Mutating a minibinder against a DUF1641 protein

The target was a DUF1641 domain-containing protein from Bacillales, and the binder was a 69-residue design with two helices.

Target sequence: MSIVELINNINKKVEELDLVTARKLIEENIEPLKENRTKLKKNARELFEFITQAMDSGYKSPTKQELFIISAINSQATKFDLRGLKQTIKGNEHLLLNKVAREFLNSDAKVLLEGMGAITKE

Starting binder: SLLEEVKKLKEEYRDEVIRLKNEIEKIDNSDDPGSKKAKEETARLTKEAKKVIRKIKSLEKEIEELEKQ

Predicted structure:
Amino acid sequence: MSIVELINNINKKVEELDLVTARKLIEENIEPLKENRTKLKKNARELFEFITQAMDSGYKSPTKQELFIISAINSQATKFDLRGLKQTIKGNEHLLLNKVAREFLNSDAKVLLEGMGAITKE
Amino acid sequence: SLLEEVKKLKEEYRDEVIRLKNEIEKIDNSDDPGSKKAKEETARLTKEAKKVIRKIKSLEKEIEELEKQ
């Protein structure tokens, strides 16, 4: 896979909230992505930065603002508000890859996010 | 066992929620997702999904009680 195809694929997967696939693509291709970081769209680039930071330093507890976002995700999932859920996740995709933050997701959120491919099925 | 049967039923309802989610996504990707008909069908599917989610929550409580035994 060329670097152009890789970047297009990662950008597409993040846009689709297929974060399981996006994470796998990023983790398998860290070095070429470091050299081409600016070609990633904003959310995909932020996800790349989060993954590399987590590989170096581990996962951090969510901030107060991040817990507020998780609470909104939980509420939207309980109401089955798919459009709102997707909107809330955009710009905050890293929370779904943060293993510490994921412990604050309720069962409703886990069901929908697993169904979207945004988190792994347990 | 009873615990395994309840877990299986919960998984079936989880699959139903995912099916309903996929149906709504098909409407969102259709030719006219903002039409009155599309909005009404999305609302119907959402109401149905909420009923199934309530069933899942009831089964989760039952599983929790069985695991305490």
């Amino acid at each position: 896979m060329s670097i152009v195809e890789l970047i297009n694929n990662i950008n597409k997967k993040v846009e689709e909230l297929d974060l399981v696939t996006a994470r796998k693509l990023i983790e398998e291709n860290i070095e070429p992505l470091k050299e081409n970081r600016t070609k990633l769209k904003k959310n995909a680039r932020e996800l790349f930065e989060f993954i590399t930071q987590a590989m170096d330093s581990g996962y951090k507890s969510p901030t107060k603002q991040e817990l507020f976002i998780i609470s909104a995700i939980n509420s939207q999932a309980t109401k089955f508000d798919l459009r709102g859920l997707k909107q809330t996740i955009k710009g905050n995709e890293h929370l779904l890859l943060n293993k510490v933050a994921r412990e604050f997701l309720n069962s409703d959120a886990k069901v929908l996010l697993e169904g979207m491919g945004a988190i792994t099925k347990e | 066992s009873l615990l395994e049967e309840v877990k299986k039923l919960k998984e079936e309802y989880r699959d139903e929620v995912i099916r309903l989610k996929n149906e709504i996504e098909k409407i969102d990707n259709s030719d006219d997702p903002g039409s009155k008909k599309a909005k009404e069908e999305t609302a119907r599917l959402t109401k149905e999904a909420k009923k199934v989610i309530r069933k899942i929550k009831s089964l989760e409580k039952e599983i929790e009680e069985l695991e305490k035994q």

The target site was mostly helical, with hydrophobic L82, V111, L112 and M116 among charged residues such as K86, D108 and E114, and with F80 in a loop. All structures and outcomes here came from computation, and no affinity was measured. Each round mutated the parent sequence, the best binder so far. Residues numbered up to 69 below are the binder's, and higher numbers are the target's.

1. With V to R at position 17 and K to R at position 57, affinity was predicted to decrease. The mutations lay in the first and second helix, respectively. Neither the starting binder nor this variant could be placed reliably on the target, so contacts offered no explanation.

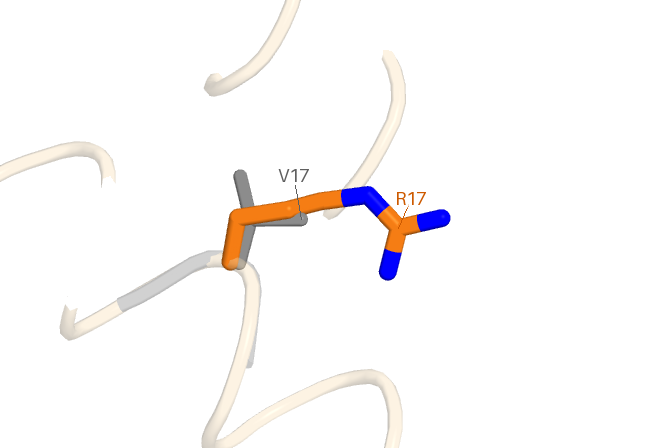
V to R at position 17, with the old binder laid onto the new pose and no target residue near enough to draw; close-ups show old side chains in gray, new ones in orange and target residues in blue. These views use one predicted model apiece and draw its polar contacts as dashes; the text counts only contacts that most of the models share.

2. The binder carried K to Q at position 50; predicted affinity increased relative to the parent sequence. The complex now had a defined arrangement, in which Q50, on the second helix, lay against target K79 and hydrogen-bonded to its backbone. Removing a positive charge beside that lysine may also have helped. Q50 was carried forward.

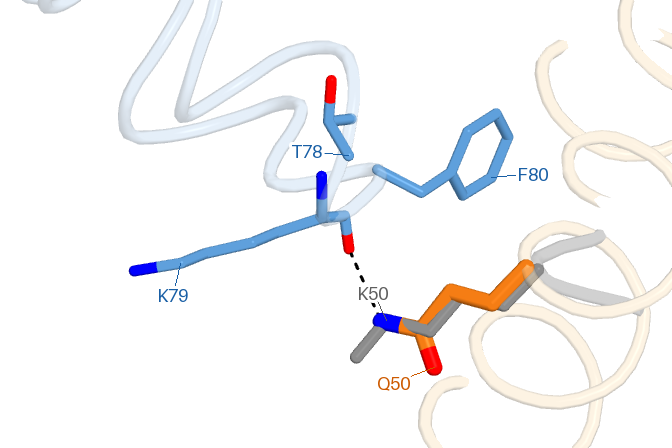
K to Q at position 50, with target T78, K79 and F80.

3. The variant with E to K at position 11, K to L at position 21 and E to D at position 60 was dropped, as it was predicted to bind far worse. In the parent sequence, K21 rested against target F80, L82, G115 and M116, E60 hydrogen-bonded to target S107, and E11 had no consistent partner. The variant's placement was uncertain, and no single mutation could be blamed.

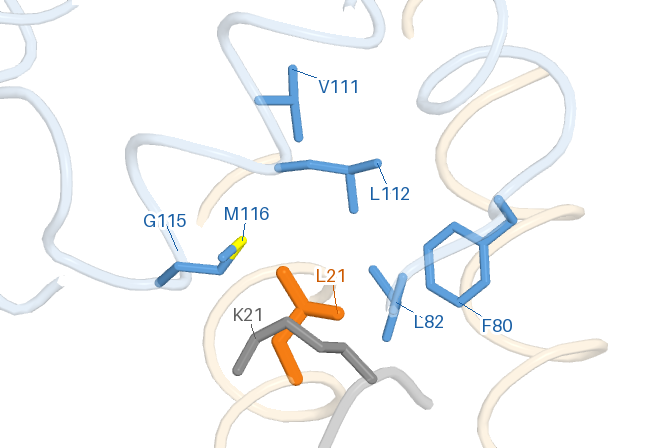
K to L at position 21, with target F80, L82, V111, L112, G115 and M116.

4. With K to Y at position 57, affinity was expected to fall sharply. K57 had formed a salt bridge with target D108, and the variant had no dependable binding position. A bulky, neutral tyrosine cannot replace that charge pair, which probably contributed to the loss.

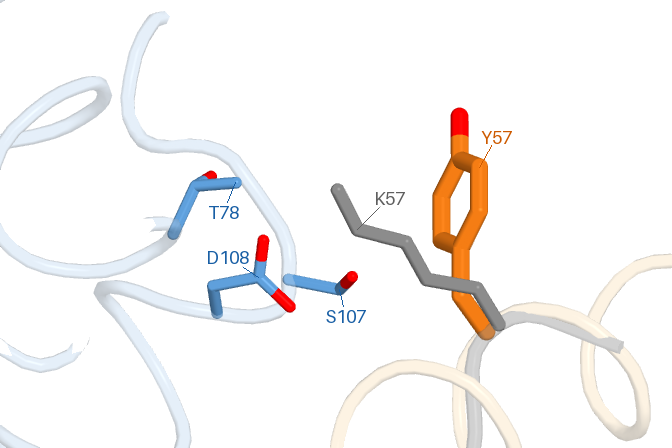
K to Y at position 57, laid onto the earlier pose, with target T78, S107 and D108.

5. The binder carried E to L at position 11 and E to D at position 60; computed affinity decreased, and the docking became uncertain. The shorter aspartate may have failed to reach target S107 as E60 had. Although E11 had no lasting target contact, an effect of the leucine could not be excluded.

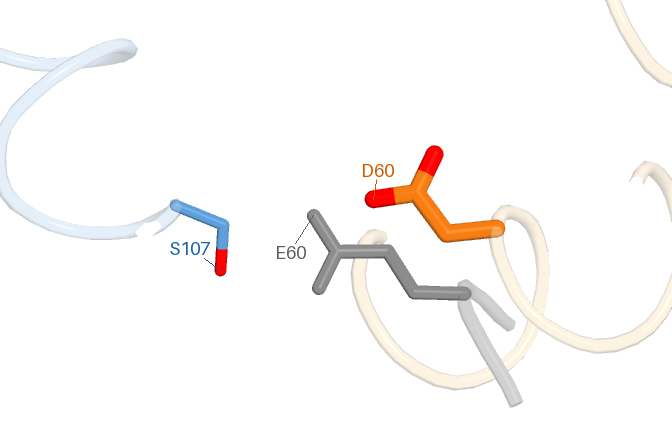
E to D at position 60, with target S107.

6. The variant with I to F at position 18, I to N at position 24 and T to V at position 46 was discarded for much weaker predicted binding. I18 had touched target G115, I24 had met F80 and L82, and T46 had met F80. No reliable arrangement remained. A larger ring at 18 or a polar amide at 24 could have disturbed this hydrophobic fit, but the effects were not separated.

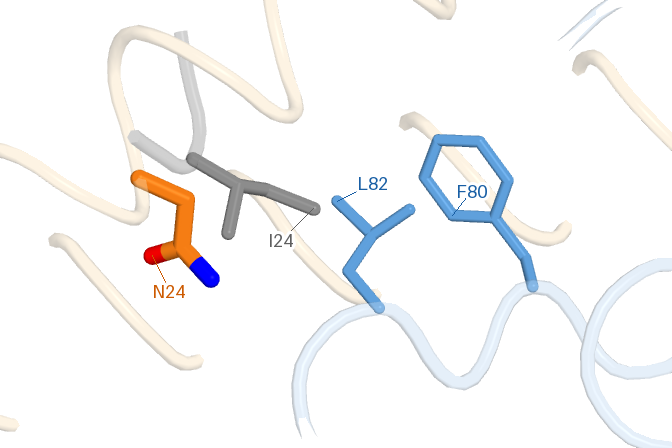
I to N at position 24, laid onto the earlier pose, with target F80 and L82.

7. With I to E at position 53 and E to Q at position 60, affinity was predicted to drop steeply. I53 had leaned on target F80 and E60 had bonded to S107, whereas the variant could not be positioned with confidence. A carboxylate against an aromatic ring was a plausible cost, though Q60 may have shared the blame.

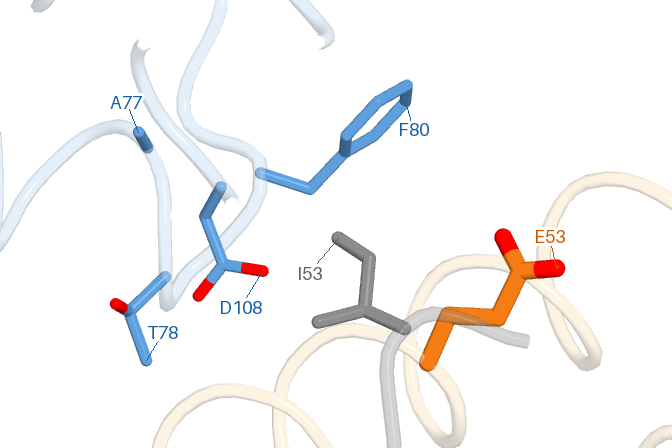
I to E at position 53, with target A77, T78, F80 and D108.

8. The binder carried E to K at position 60; modelled affinity decreased relative to the parent sequence. The charge reversal removed the glutamate that bonded to target S107, and no trustworthy placement emerged. In this background, lysine apparently could not compensate.

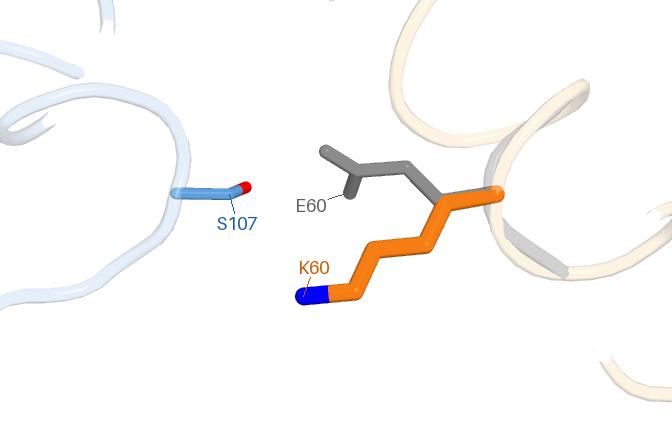
E to K at position 60, laid onto the earlier pose, with target S107.

9. The variant with T to V at position 46 was dropped, with weaker binding predicted. T46 had sat against target F80, and the variant's position was unresolved. Valine swaps a hydroxyl for a methyl and might ordinarily suit an aromatic neighbour, so that contact did not explain the result.

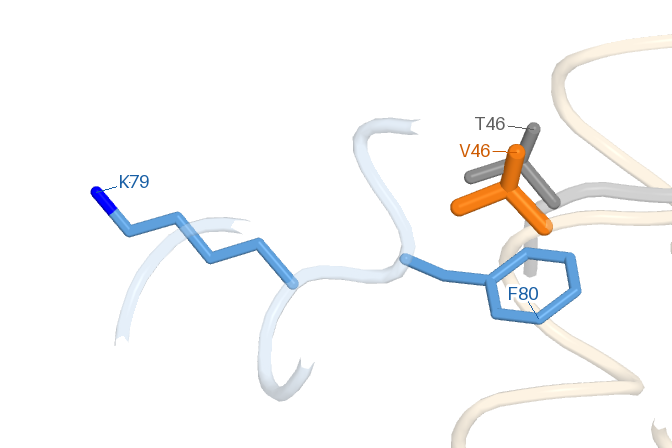
T to V at position 46, with target K79 and F80.

10. With R to M at position 14, T to I at position 46 and A to D at position 49, affinity was expected to decrease greatly. R14 had touched target V111 and formed a salt bridge with E114, while lying near the like charge of K121. T46 and A49 had both adjoined target F80. The variant had no settled placement, perhaps from losing the bridge or from adding bulk and charge beside the ring.

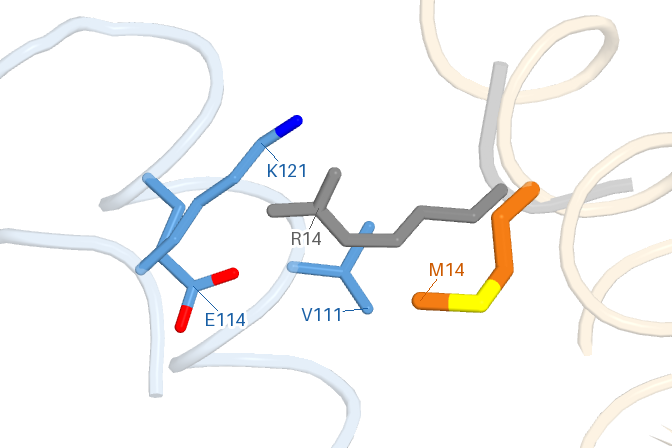
R to M at position 14, laid onto the earlier pose, with target V111, E114 and K121.

11. The binder carried R to Q at position 14, D to E at position 28 and E to K at position 60; predicted affinity increased greatly. Q14 only grazed target E114, and K60 took over the salt bridge to it, replacing E60's bond to S107. E28 lay against target R83, which D28 had scarcely reached. I53 and I56 gained contact with target V111 as V17 lost it, T46 eased away from F80, and Q50's hydrogen bond moved to the backbone of target T78. Since K60 alone had been unfavorable, it may have needed R14 to vacate E114. All three mutations were carried forward.

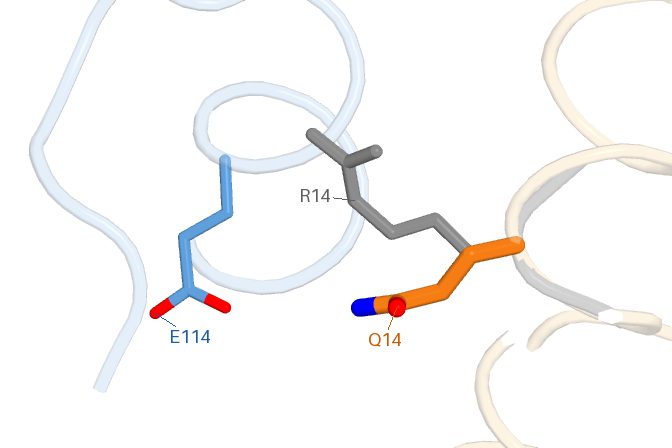
R to Q at position 14, with the old binder laid onto the new pose, beside target E114.

12. The variant with K to L at position 21 was set aside, as it was modelled to bind worse. L21 kept the lysine's contacts with target L82 and M116 and added L112 and G115. Elsewhere, D15 paired with target K121, and T46 and Q50 met F80. However, V17 left F80 and Q50 lost its bond to T78. Those losses may have outweighed the gains, but the contacts did not settle it.

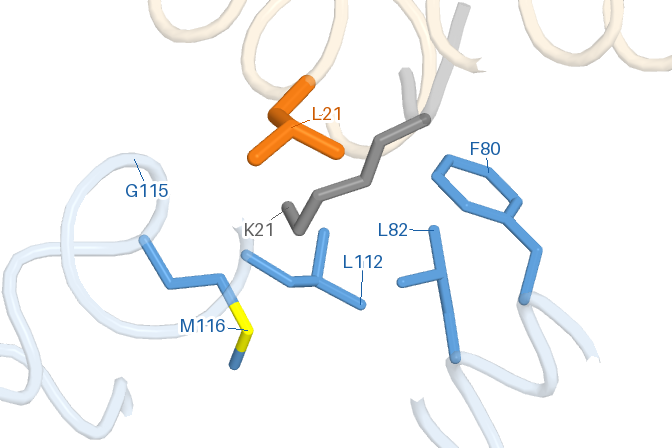
K to L at position 21, with target F80, L82, L112, G115 and M116.

13. With T to S at position 46, affinity was predicted to decrease. T46 had only brushed target K79 and F80, whereas S46 rested on F80 and Q50 gained a bond to the K79 backbone. These gains did not explain the decline. Given the earlier valine result, threonine's hydroxyl and methyl may both have mattered.

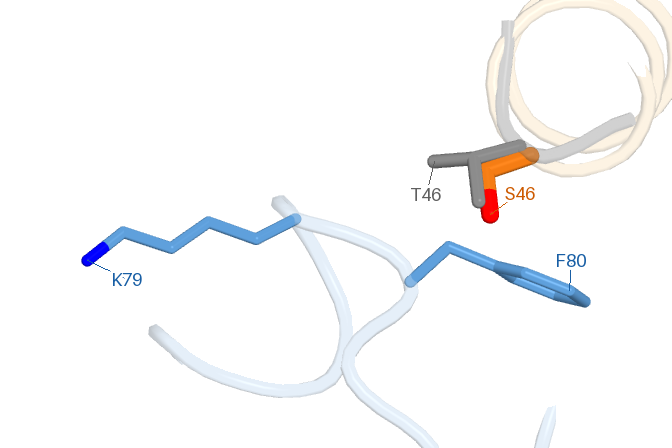
T to S at position 46, with target K79 and F80.

14. The binder carried Q to T at position 50; computed affinity fell far below that of the parent sequence. Q50 had hydrogen-bonded to the backbone of target T78, and the variant no longer docked convincingly. The short, branched threonine probably lacked glutamine's reach.

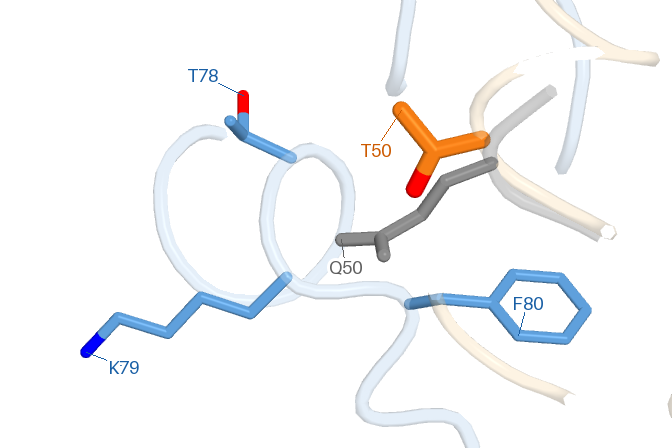
Q to T at position 50, with target T78, K79 and F80.

15. The variant with K to R at position 7 and R to K at position 54 brought no clear gain or loss in predicted binding. Both mutations conserved charge, and neither position engaged the target consistently before or after. The salt bridge from K60 to target E114 disappeared without evident cost. The parent sequence was retained.

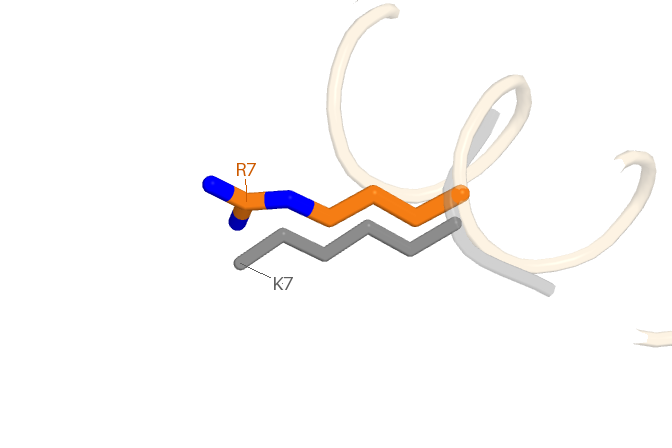
K to R at position 7, with no target residue near enough to draw.

16. With V to L at position 17 and K to L at position 21, affinity was predicted to increase. Position 17 switched from target F80 to V111, while L21 added F80, L112 and G115 to the lysine's contacts with L82 and M116. K10 bonded to the backbone of target E122, E28 formed a salt bridge with K86, and T46 returned to F80, although Q50 lost its bond to T78. L21 alone had been unfavorable, so L17 made the difference here, perhaps by letting the two leucines, a helical turn apart, cover the hydrophobic patch together. Both were carried forward.

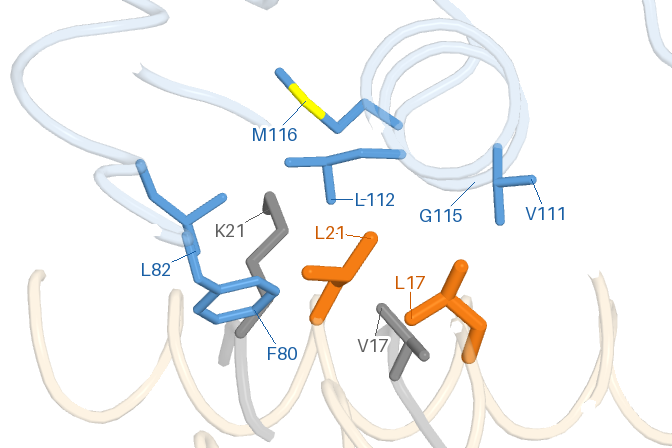
V to L at position 17 and K to L at position 21, with target F80, L82, V111, L112, G115 and M116.

17. The binder carried I to Q at position 18 and A to L at position 49; modelled affinity decreased greatly. I18 had fitted against target G115, which Q18 hardly reached. A49 had nestled against target F80, whereas L49 merely skimmed F80, L82 and L112. L21 and I24 also lost F80, and E28 lost its bridge to K86. The larger L49 may have wedged the surfaces apart, though the polar Q18 could also have contributed.

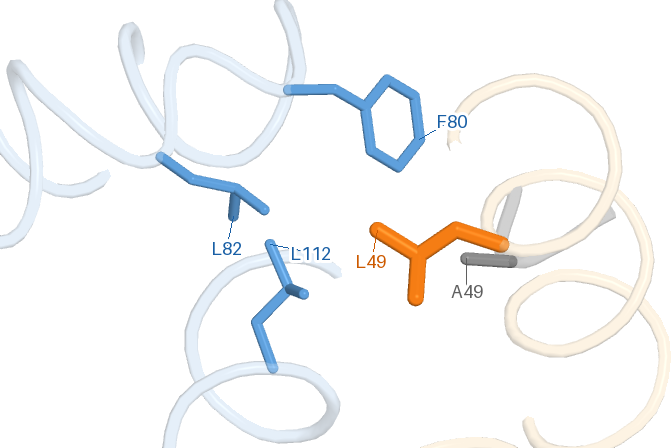
A to L at position 49, with target F80, L82 and L112.

The best design came from round 16 and differed from the start by Q14, L17, L21, E28, Q50 and K60. Its interface was modelled with confidence, and it was predicted to bind far better than the starting binder.

Final binder: SLLEEVKKLKEEYQDELIRLLNEIEKIENSDDPGSKKAKEETARLTKEAQKVIRKIKSLKKEIEELEKQ

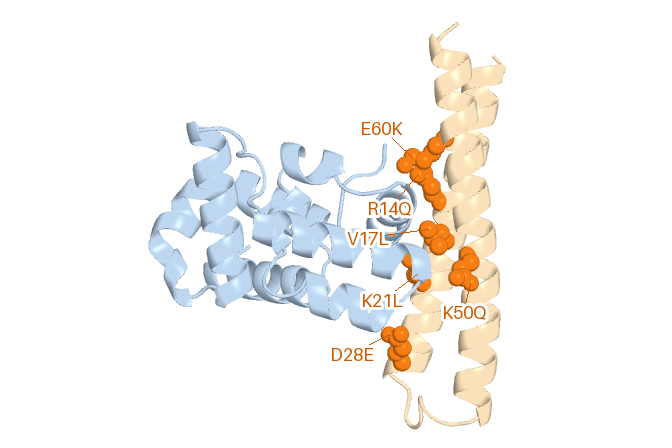
The whole final complex, with the target in pale blue, the binder in pale orange and side chains that differ from the start as orange spheres.

The predictions favored a hydrophobic binder face over target F80, L82, V111, L112, G115 and M116. The first helix supplied aliphatic side chains at 17, 18, 21 and 24, with leucine at 21 favored only alongside leucine at 17. The second helix surrounded F80 with threonine at 46, a small alanine at 49, glutamine at 50 and isoleucine at 53, while I53 and I56 covered V111.

Around that core, the predictions favored complementary charges: binder K57 with target D108, E28 with K86, and K60 with E114. Lysine at 60 was favored only together with Q14 and E28, and its salt bridge appeared dispensable. Single mutations argued against tyrosine at 57, lysine or threonine at 50, and valine or serine at 46. Combined mutations suggested, less certainly, avoiding polar residues at 18 and 24, acids at 49 and 53, and extra bulk at 18 and 49.